# Substitutions in a minibinder for a DUF1934 protein

A phenylalanine sits just after a proline in one loop of the target, a DUF1934 domain-containing protein from a Clostridiaceae bacterium. Nearby strands and loops complete the site, which an 86-residue helical minibinder meets mainly through helix 4. All structures and binding effects described here come from computation, not experiment.

Target sequence: MKKENVSNTMNKSQQVIIHIISEQWVTGQVLEPMKFMTTGLLTHDEKNDEWTVSYDESEATGMTGTKTSLRLTKDGHVHFIRTGSVQMDVLFESGNHFLSQMETPFGLLDISILTNEVKGNLSEQGGELSLGYSLNVPQQEKISTKLNLTVAPKT

Starting binder: MRSLYEKYNEAVEEFERRKEEGEPPEALVEVAKEFFKEFIANVSGSKKRYLKRKAKKVLEEHKDDPEQLMLLAAALIIQYYKYAGA

In silico complex, binder last:
């Protein structure tokens, strides 16, 4: 029996193929890029007119047991969430810093993420999502990331 | 399956247990080394070579400061695992 499609559950999901390119560099050194393809869901929140791309991580990324979602907000930001074995919850707004702290028995780590770029164009036909950011942690090299997702319907 | 964070917390517990038992700094460094191996095994293959070299440098530079090694292990989890794009 199919669930009722009433107005209070206006999220529509479809299966998609997602091509992912993740590039990283540290101070003038480009790290080897990661490229892979996975299946996932493209979900439309019709109430807010927002699109979410979601997929399960695998051994290819070393994050088996993690669910990843990227929500393109109406204002053109990206809400990046990981749940499960890896946890992450960052709102990426172009030009803004996300600040957080991690307490350890050995000291406090102040975390800063600068969002360099957020671009997205998603519809029921799929589209593209691009995210660039730089991560700074005390006593570590700054690391920059460029993440590109290409989303296409599975049929 | 236990997350890399849970494995780090277990390494901290083992570190503190051995320190409380009066084990020498070399034994505490070995706890940190074992965690670095776990960390490298859990990151994507595309960056493993870089992280192996980085871990060796960190361990050499801080071989006499096992607490600093554990702090830097947490920093690496944050940089190359928690907030990695892939």

Substitutions always refer to the binder. Each variant is compared with the baseline, the best design so far.

## K47A/R53G/Q68L

K47A/R53G/Q68L leaves predicted affinity about the same and is not retained. K47 and R53, in binder helix 3, only graze the target to begin with. In helix 4, L68 gives up glutamine's hydrogen bond to target Q139, while binder S46 gains one to target Q24, possibly compensating.

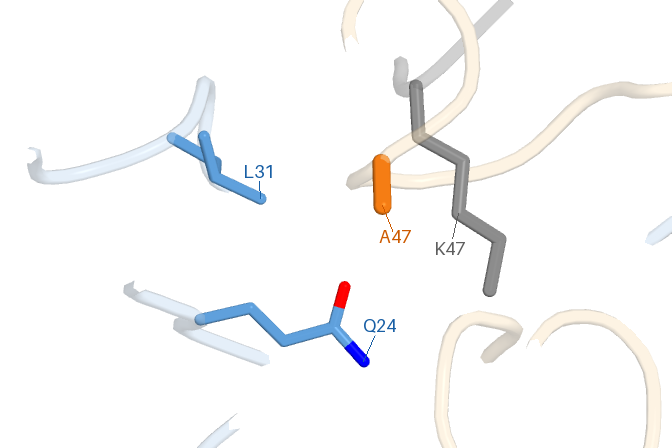
K47A beside target Q24 and L31, with the old side chain gray, the new one orange and target residues blue. In every panel, a dashed line is a polar contact in that particular model; the description keeps to bonds found in a majority of the models.

## R49K/L71M/Q79I

R49K/L71M/Q79I is predicted to weaken binding sharply. Binder R49's salt bridge with target E32 disappears. In helix 4, M71 keeps leucine's contacts, but I79 loses packing against target L135 and V137 and cannot donate glutamine's hydrogen bond to the target E141 backbone. The polar losses are plausible causes, though neither is isolated.

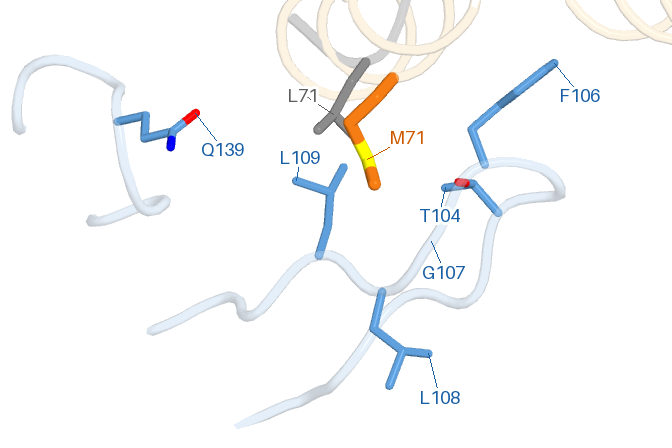
L71M with target T104, F106, G107, L108, L109 and Q139.

## E16L

With E16L, the modelled interaction holds steady, so the baseline stands. Leucine in helix 1 packs against target P105, which glutamate only brushed. The nonpolar pairing is reasonable, but contacts elsewhere fade, including binder Y5's with target V86.

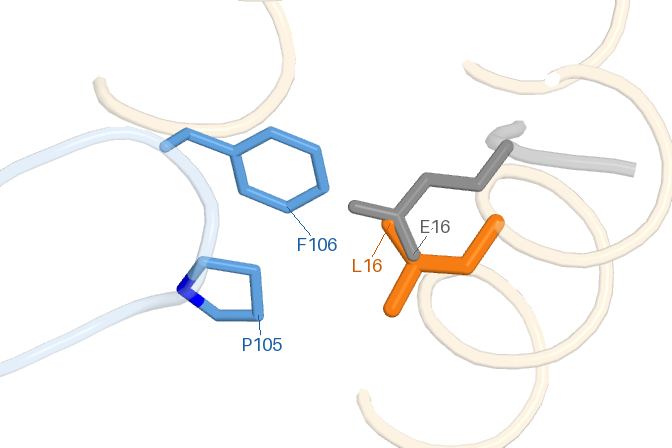
E16L beside target P105 and F106.

## L71V

L71V makes little difference to predicted affinity and is not adopted. Binder L71 lies against target F106, G107 and L109. The shorter valine gives up the glycine but reaches both hydrophobic side chains, which appears to be enough.

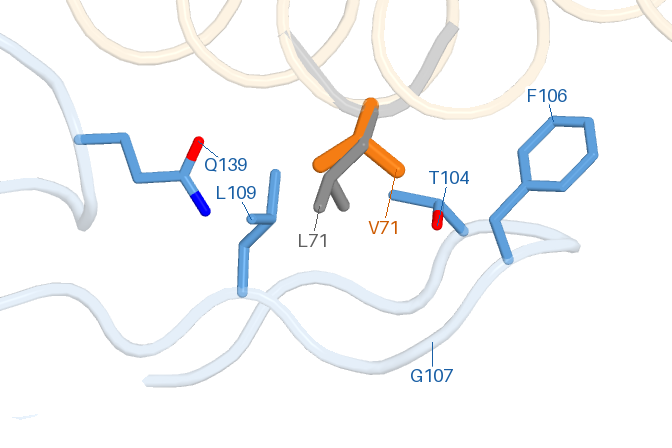
L71V with target T104, F106, G107, L109 and Q139.

## S44L/L71D/K82R

Predicted affinity falls steeply with S44L/L71D/K82R. Binder D71 scarcely reaches target F106 and L109, and a carboxylate is probably costly beside that nonpolar surface. Other changes share suspicion: binder loop residue L44 loses serine's contacts with target M34 and T61, and binder R82 trades a hydrogen bond to the target Q87 backbone for packing against target M88 and L135.

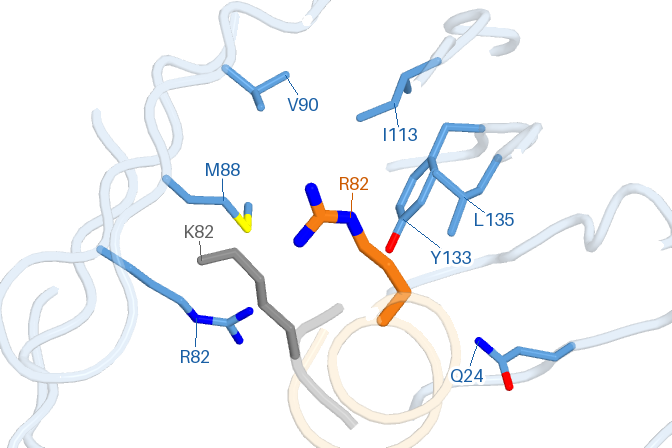
K82R near target M88, Y133 and L135, with the old binder laid onto the new pose.

## S46R/L71H/Y83F

The modelled interaction gets much weaker with S46R/L71H/Y83F. Binder R46, in a loop, forms hydrogen bonds to target S22 and Q24, and binder H71 forms one to target T104. Binder F83 still packs against target M88 and I113, while its backbone hydrogen bond shifts from target Y133 to Q24. These contacts look favorable and do not explain the decline.

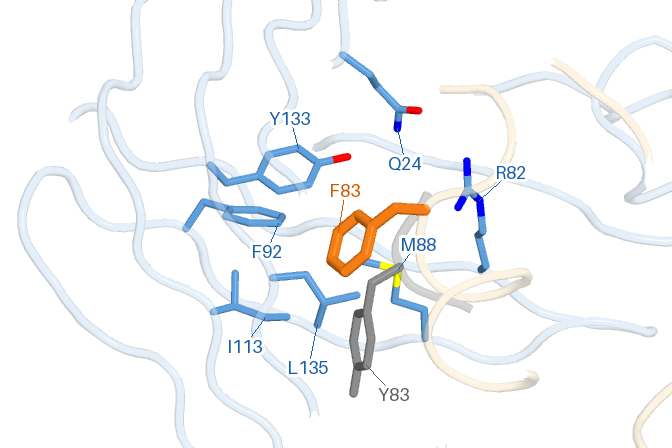
Y83F among target Q24, M88, I113, Y133 and L135.

## L4I/F15K/Q68R

L4I/F15K/Q68R is predicted to weaken binding greatly, and the complex can no longer be placed reliably. In the baseline, binder L4 has no persistent target contact, F15 rests against target F106, and Q68 hydrogen-bonds to target Q139. Replacing an aromatic partner of F106 with charged lysine may be responsible, but the new contacts are unknown.

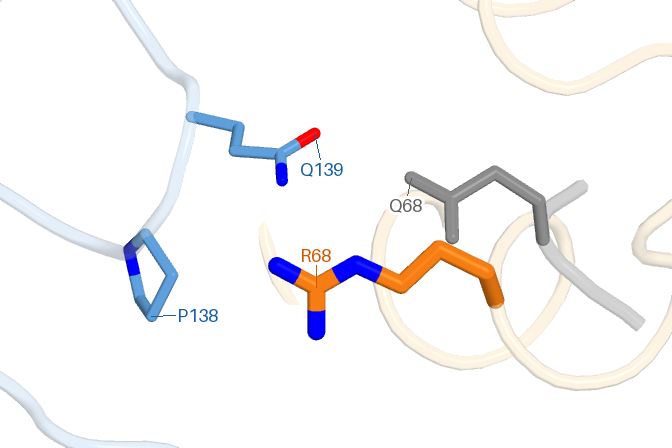
Q68R near target P138 and Q139.

## I78S

I78S lowers predicted affinity. From helix 4, isoleucine packs against the target's strand residues M102, L109 and I111, whereas small, polar serine makes only glancing contacts. Because the substitution comes alone, it suggests that this patch needs hydrophobic bulk.

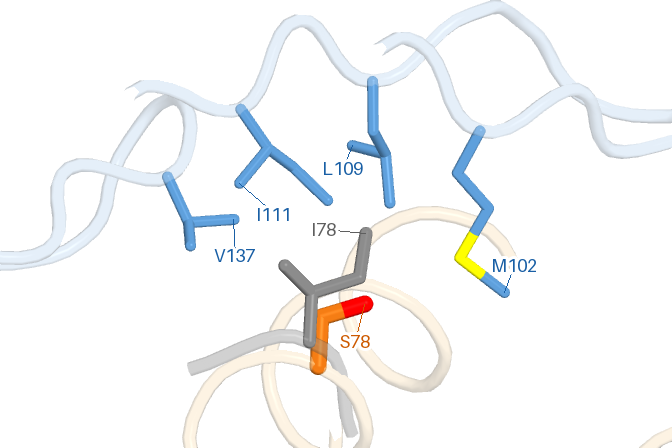
I78S facing target M102, L109, I111 and V137.

## L71A

The modelled interaction weakens markedly with L71A. Alanine loses target G107 and L109 and only skims F106. Since valine is tolerated here, the likely explanation is that a lone methyl group is too small to bridge the target's phenylalanine and leucine.

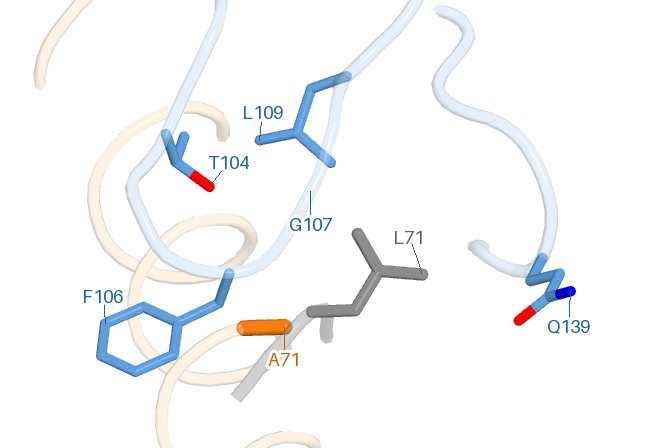
L71A with target T104, F106, G107, L109 and Q139.

## S3Q/S44L/M70F

S3Q/S44L/M70F is predicted to weaken binding. Near the binder's N-terminus, Q3 loses serine's contact with target S85, and L44 meets target G62 instead of M34 and T61. Binder F70 packs against target F106 just as methionine did. Binder Y81 also loses target V86, so no single cause stands out.

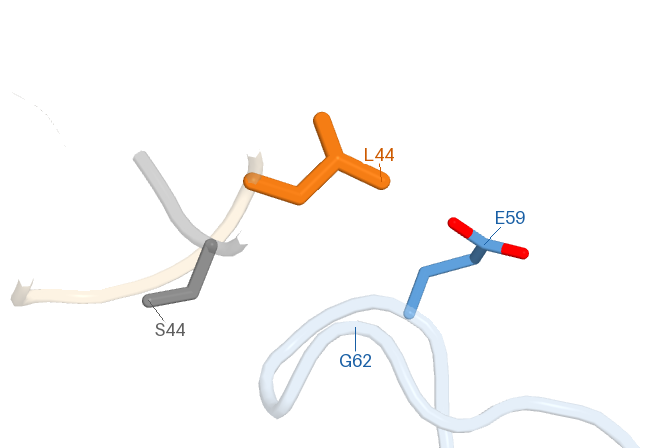
S44L near target E59 and G62, with the old binder laid onto the new pose.

## Y50M/M70A/A75V

Predicted affinity falls with Y50M/M70A/A75V. In helix 3, Y50 lays its ring against target V26, Q29 and L31 and hydrogen-bonds to target E141; methionine keeps none of this. Binder A70 still touches target F106, but V75 loses target L109 despite being larger than alanine. The missing tyrosine is a likely, unproven contributor.

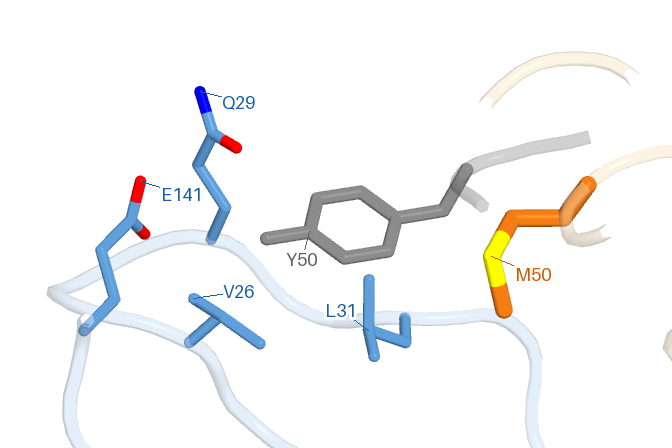
Y50M with target V26, Q29, L31 and E141.

## K47F/L72N/Y81W

K47F/L72N/Y81W brings a large drop in predicted affinity. Binder F47 gains packing against target V26, L31 and I143, and N72 gains a hydrogen bond to target Q139. However, binder W81 keeps only target V86, losing tyrosine's contact with M63. The larger ring may fit poorly, though the contacts hardly account for so large a drop.

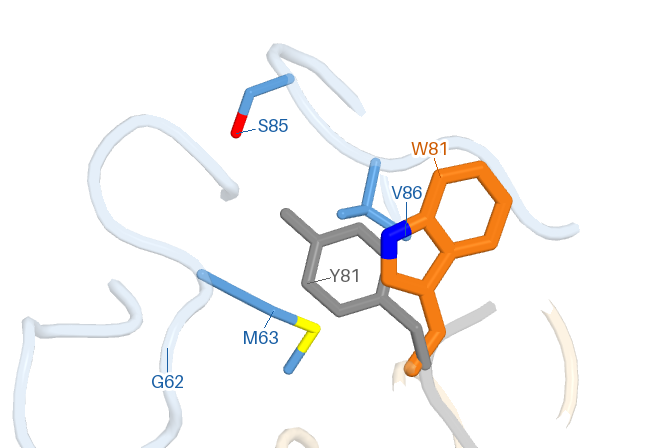
Y81W beside target G62, M63, S85 and V86.

## L71I/A75F/G85Q

L71I/A75F/G85Q makes the modelled interaction far weaker and yields no trustworthy binding geometry. In the baseline, binder A75 sits against target L109 and Q140, and the backbone of G85, in the binder's tail, hydrogen-bonds to target R82 and Y133. Crowding at either small residue seems likelier than harm from the conservative L71I, but this remains conjecture.

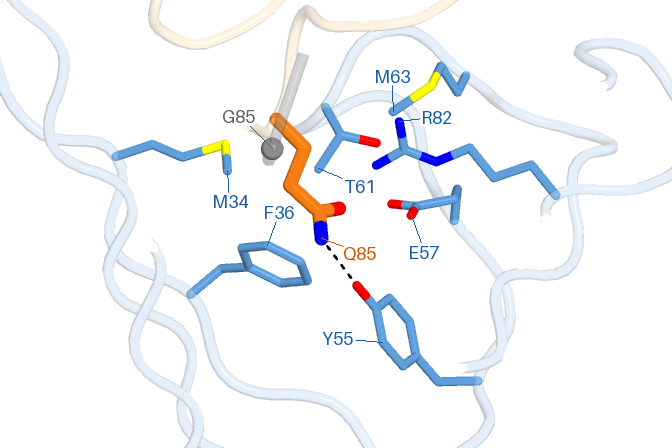
G85Q near target M34, F36, Y55, M63 and R82.

## Y83V

Y83V is predicted to strengthen binding and becomes the new baseline. Near the end of helix 4, tyrosine packs against target M88, V90 and I113, with a backbone hydrogen bond to Y133. Valine instead meets target Q24, L135 and I143. Elsewhere, binder Y5 and A74 gain contact with target M102, suggesting that the compact side chain lets the binder settle differently against the strands.

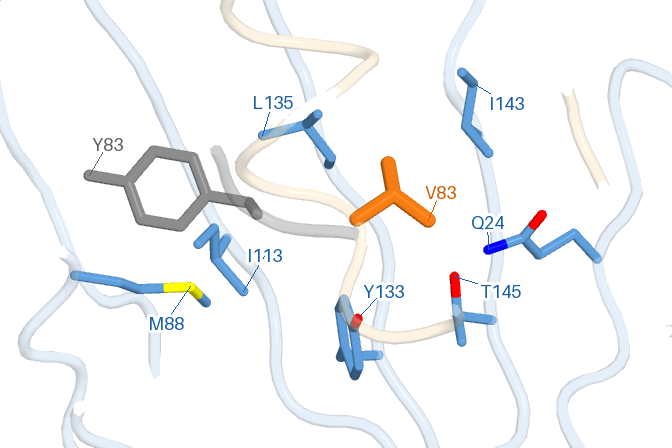
Y83V among target Q24, M88, I113, Y133, L135 and I143.

## A75H/Y80F/A86D

Against the Y83V baseline, A75H/Y80F/A86D sharply reduces predicted affinity. Binder H75 adds a hydrogen bond to target Q140, but neighboring Q68 and L72 lose target Q139 and A74 loses target M102, perhaps because histidine displaces the helix. Binder position 80 stays marginal, while terminal D86 exchanges packing against target T61 for a backbone hydrogen bond to target R82.

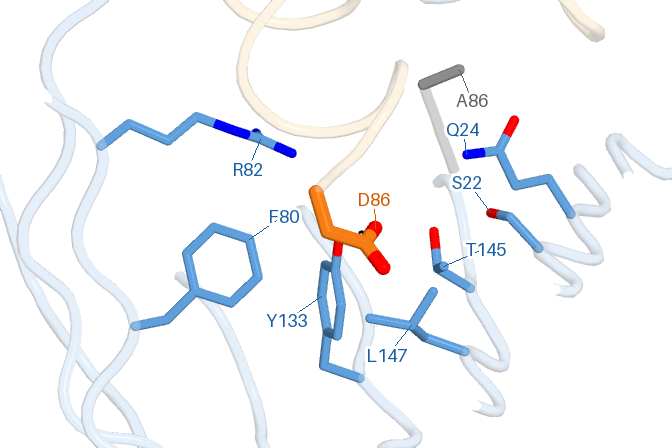
A86D near target Q24, R82, Y133 and L147, with the old binder laid onto the new pose.

## K56E/Q79K/Y81F

With K56E/Q79K/Y81F, the modelled interaction gets much weaker. Binder position 56 has no lasting target contact in either form. Binder K79 preserves the hydrogen bond to the target E141 backbone but loses Q140. Binder F81 only brushes target M63 and V86 and loses its backbone hydrogen bond to target R82. Either helix 4 substitution could contribute.

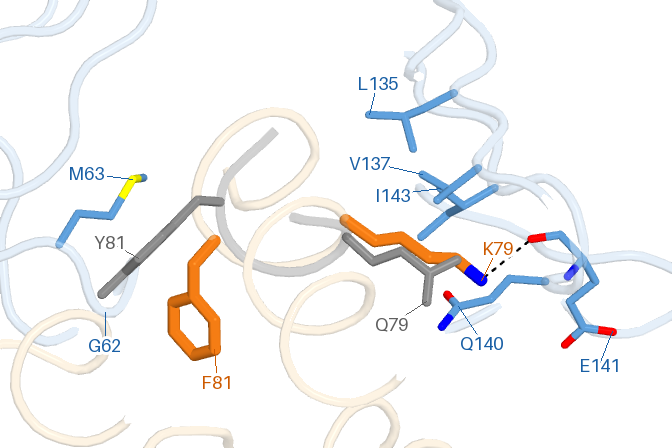
Q79K and Y81F with target M63, L135, Q140, E141 and I143.

## L72Y/L76Q/A84Y

L72Y/L76Q/A84Y is predicted to weaken binding severely. Binder Y72 adds contact with target Q140, which position 76 continues merely to graze. Binder A84 packs against target F80 and Y133 and makes a backbone hydrogen bond to the latter; tyrosine loses these interactions and meets target Q24 instead. Its ring may be too large for alanine's niche.

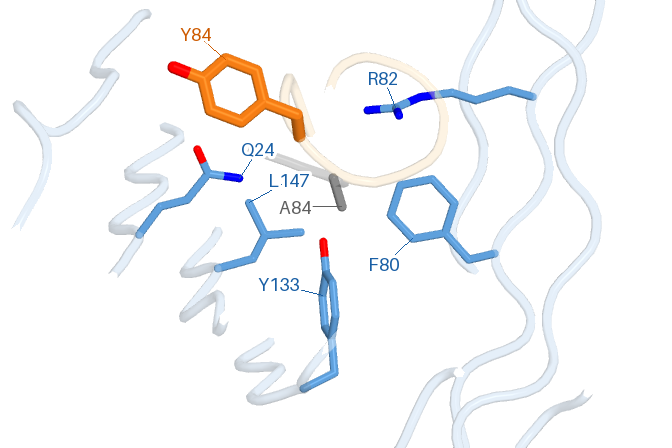
A84Y with target Q24, F80, R82, Y133 and L147.

## E16L/S44Y/K82A

Predicted affinity rises with E16L/S44Y/K82A, and all three substitutions join Y83V in the baseline. Binder L16 packs against target P105, while Y44 loses serine's hydrogen bond to the target G62 backbone and finds no stable partner. Binder A82 retains target L135 and gains a backbone hydrogen bond to target Y133, as A84 loses its own. Removing lysine may suit this largely hydrophobic surface, but the credit cannot be divided; E16L alone was neutral in the starting design.

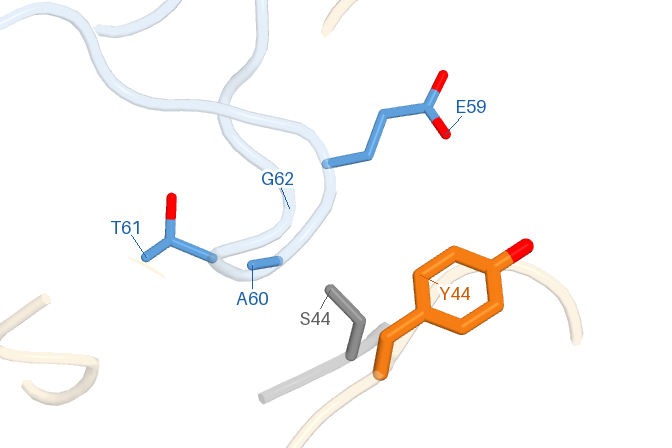
S44Y near target E59, A60, T61 and G62.

## The resulting design

The best design carries E16L/S44Y/K82A/Y83V. Its modelled interface is confident, and it is predicted to bind far more strongly than the starting binder.

Final binder: MRSLYEKYNEAVEEFLRRKEEGEPPEALVEVAKEFFKEFIANVYGSKKRYLKRKAKKVLEEHKDDPEQLMLLAAALIIQYYAVAGA

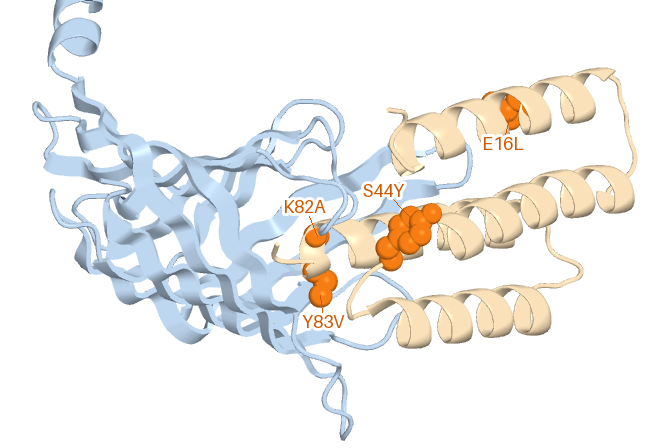
The final complex, with the target pale blue, the binder pale orange and side chains that differ from the start as orange spheres.

## What the target wants

The predictions favor a hydrophobic face on binder helix 4, and single substitutions give the clearest evidence. Position 71 needs enough nonpolar bulk to span target F106 and L109: leucine or valine serves, alanine does not. Position 78 favors isoleucine over serine against target M102 and I111. Position 83 favors compact valine over tyrosine beside target Q24 and I143.

Combined substitutions support more tentative advice. The predictions favor keeping binder F15 against target F106, Y50 against target V26, L31 and E141, Q79 hydrogen-bonded to the target E141 backbone, and Y81 against target M63 and V86. Alanine at binder position 82 is compatible with packing against target L135. Bulky residues at binder positions 75, 84 and 85, and polar or charged ones at 15 and 71, appear only in variants with much weaker predicted binding and are best avoided. Added hydrogen bonds alone are no assurance of higher predicted affinity.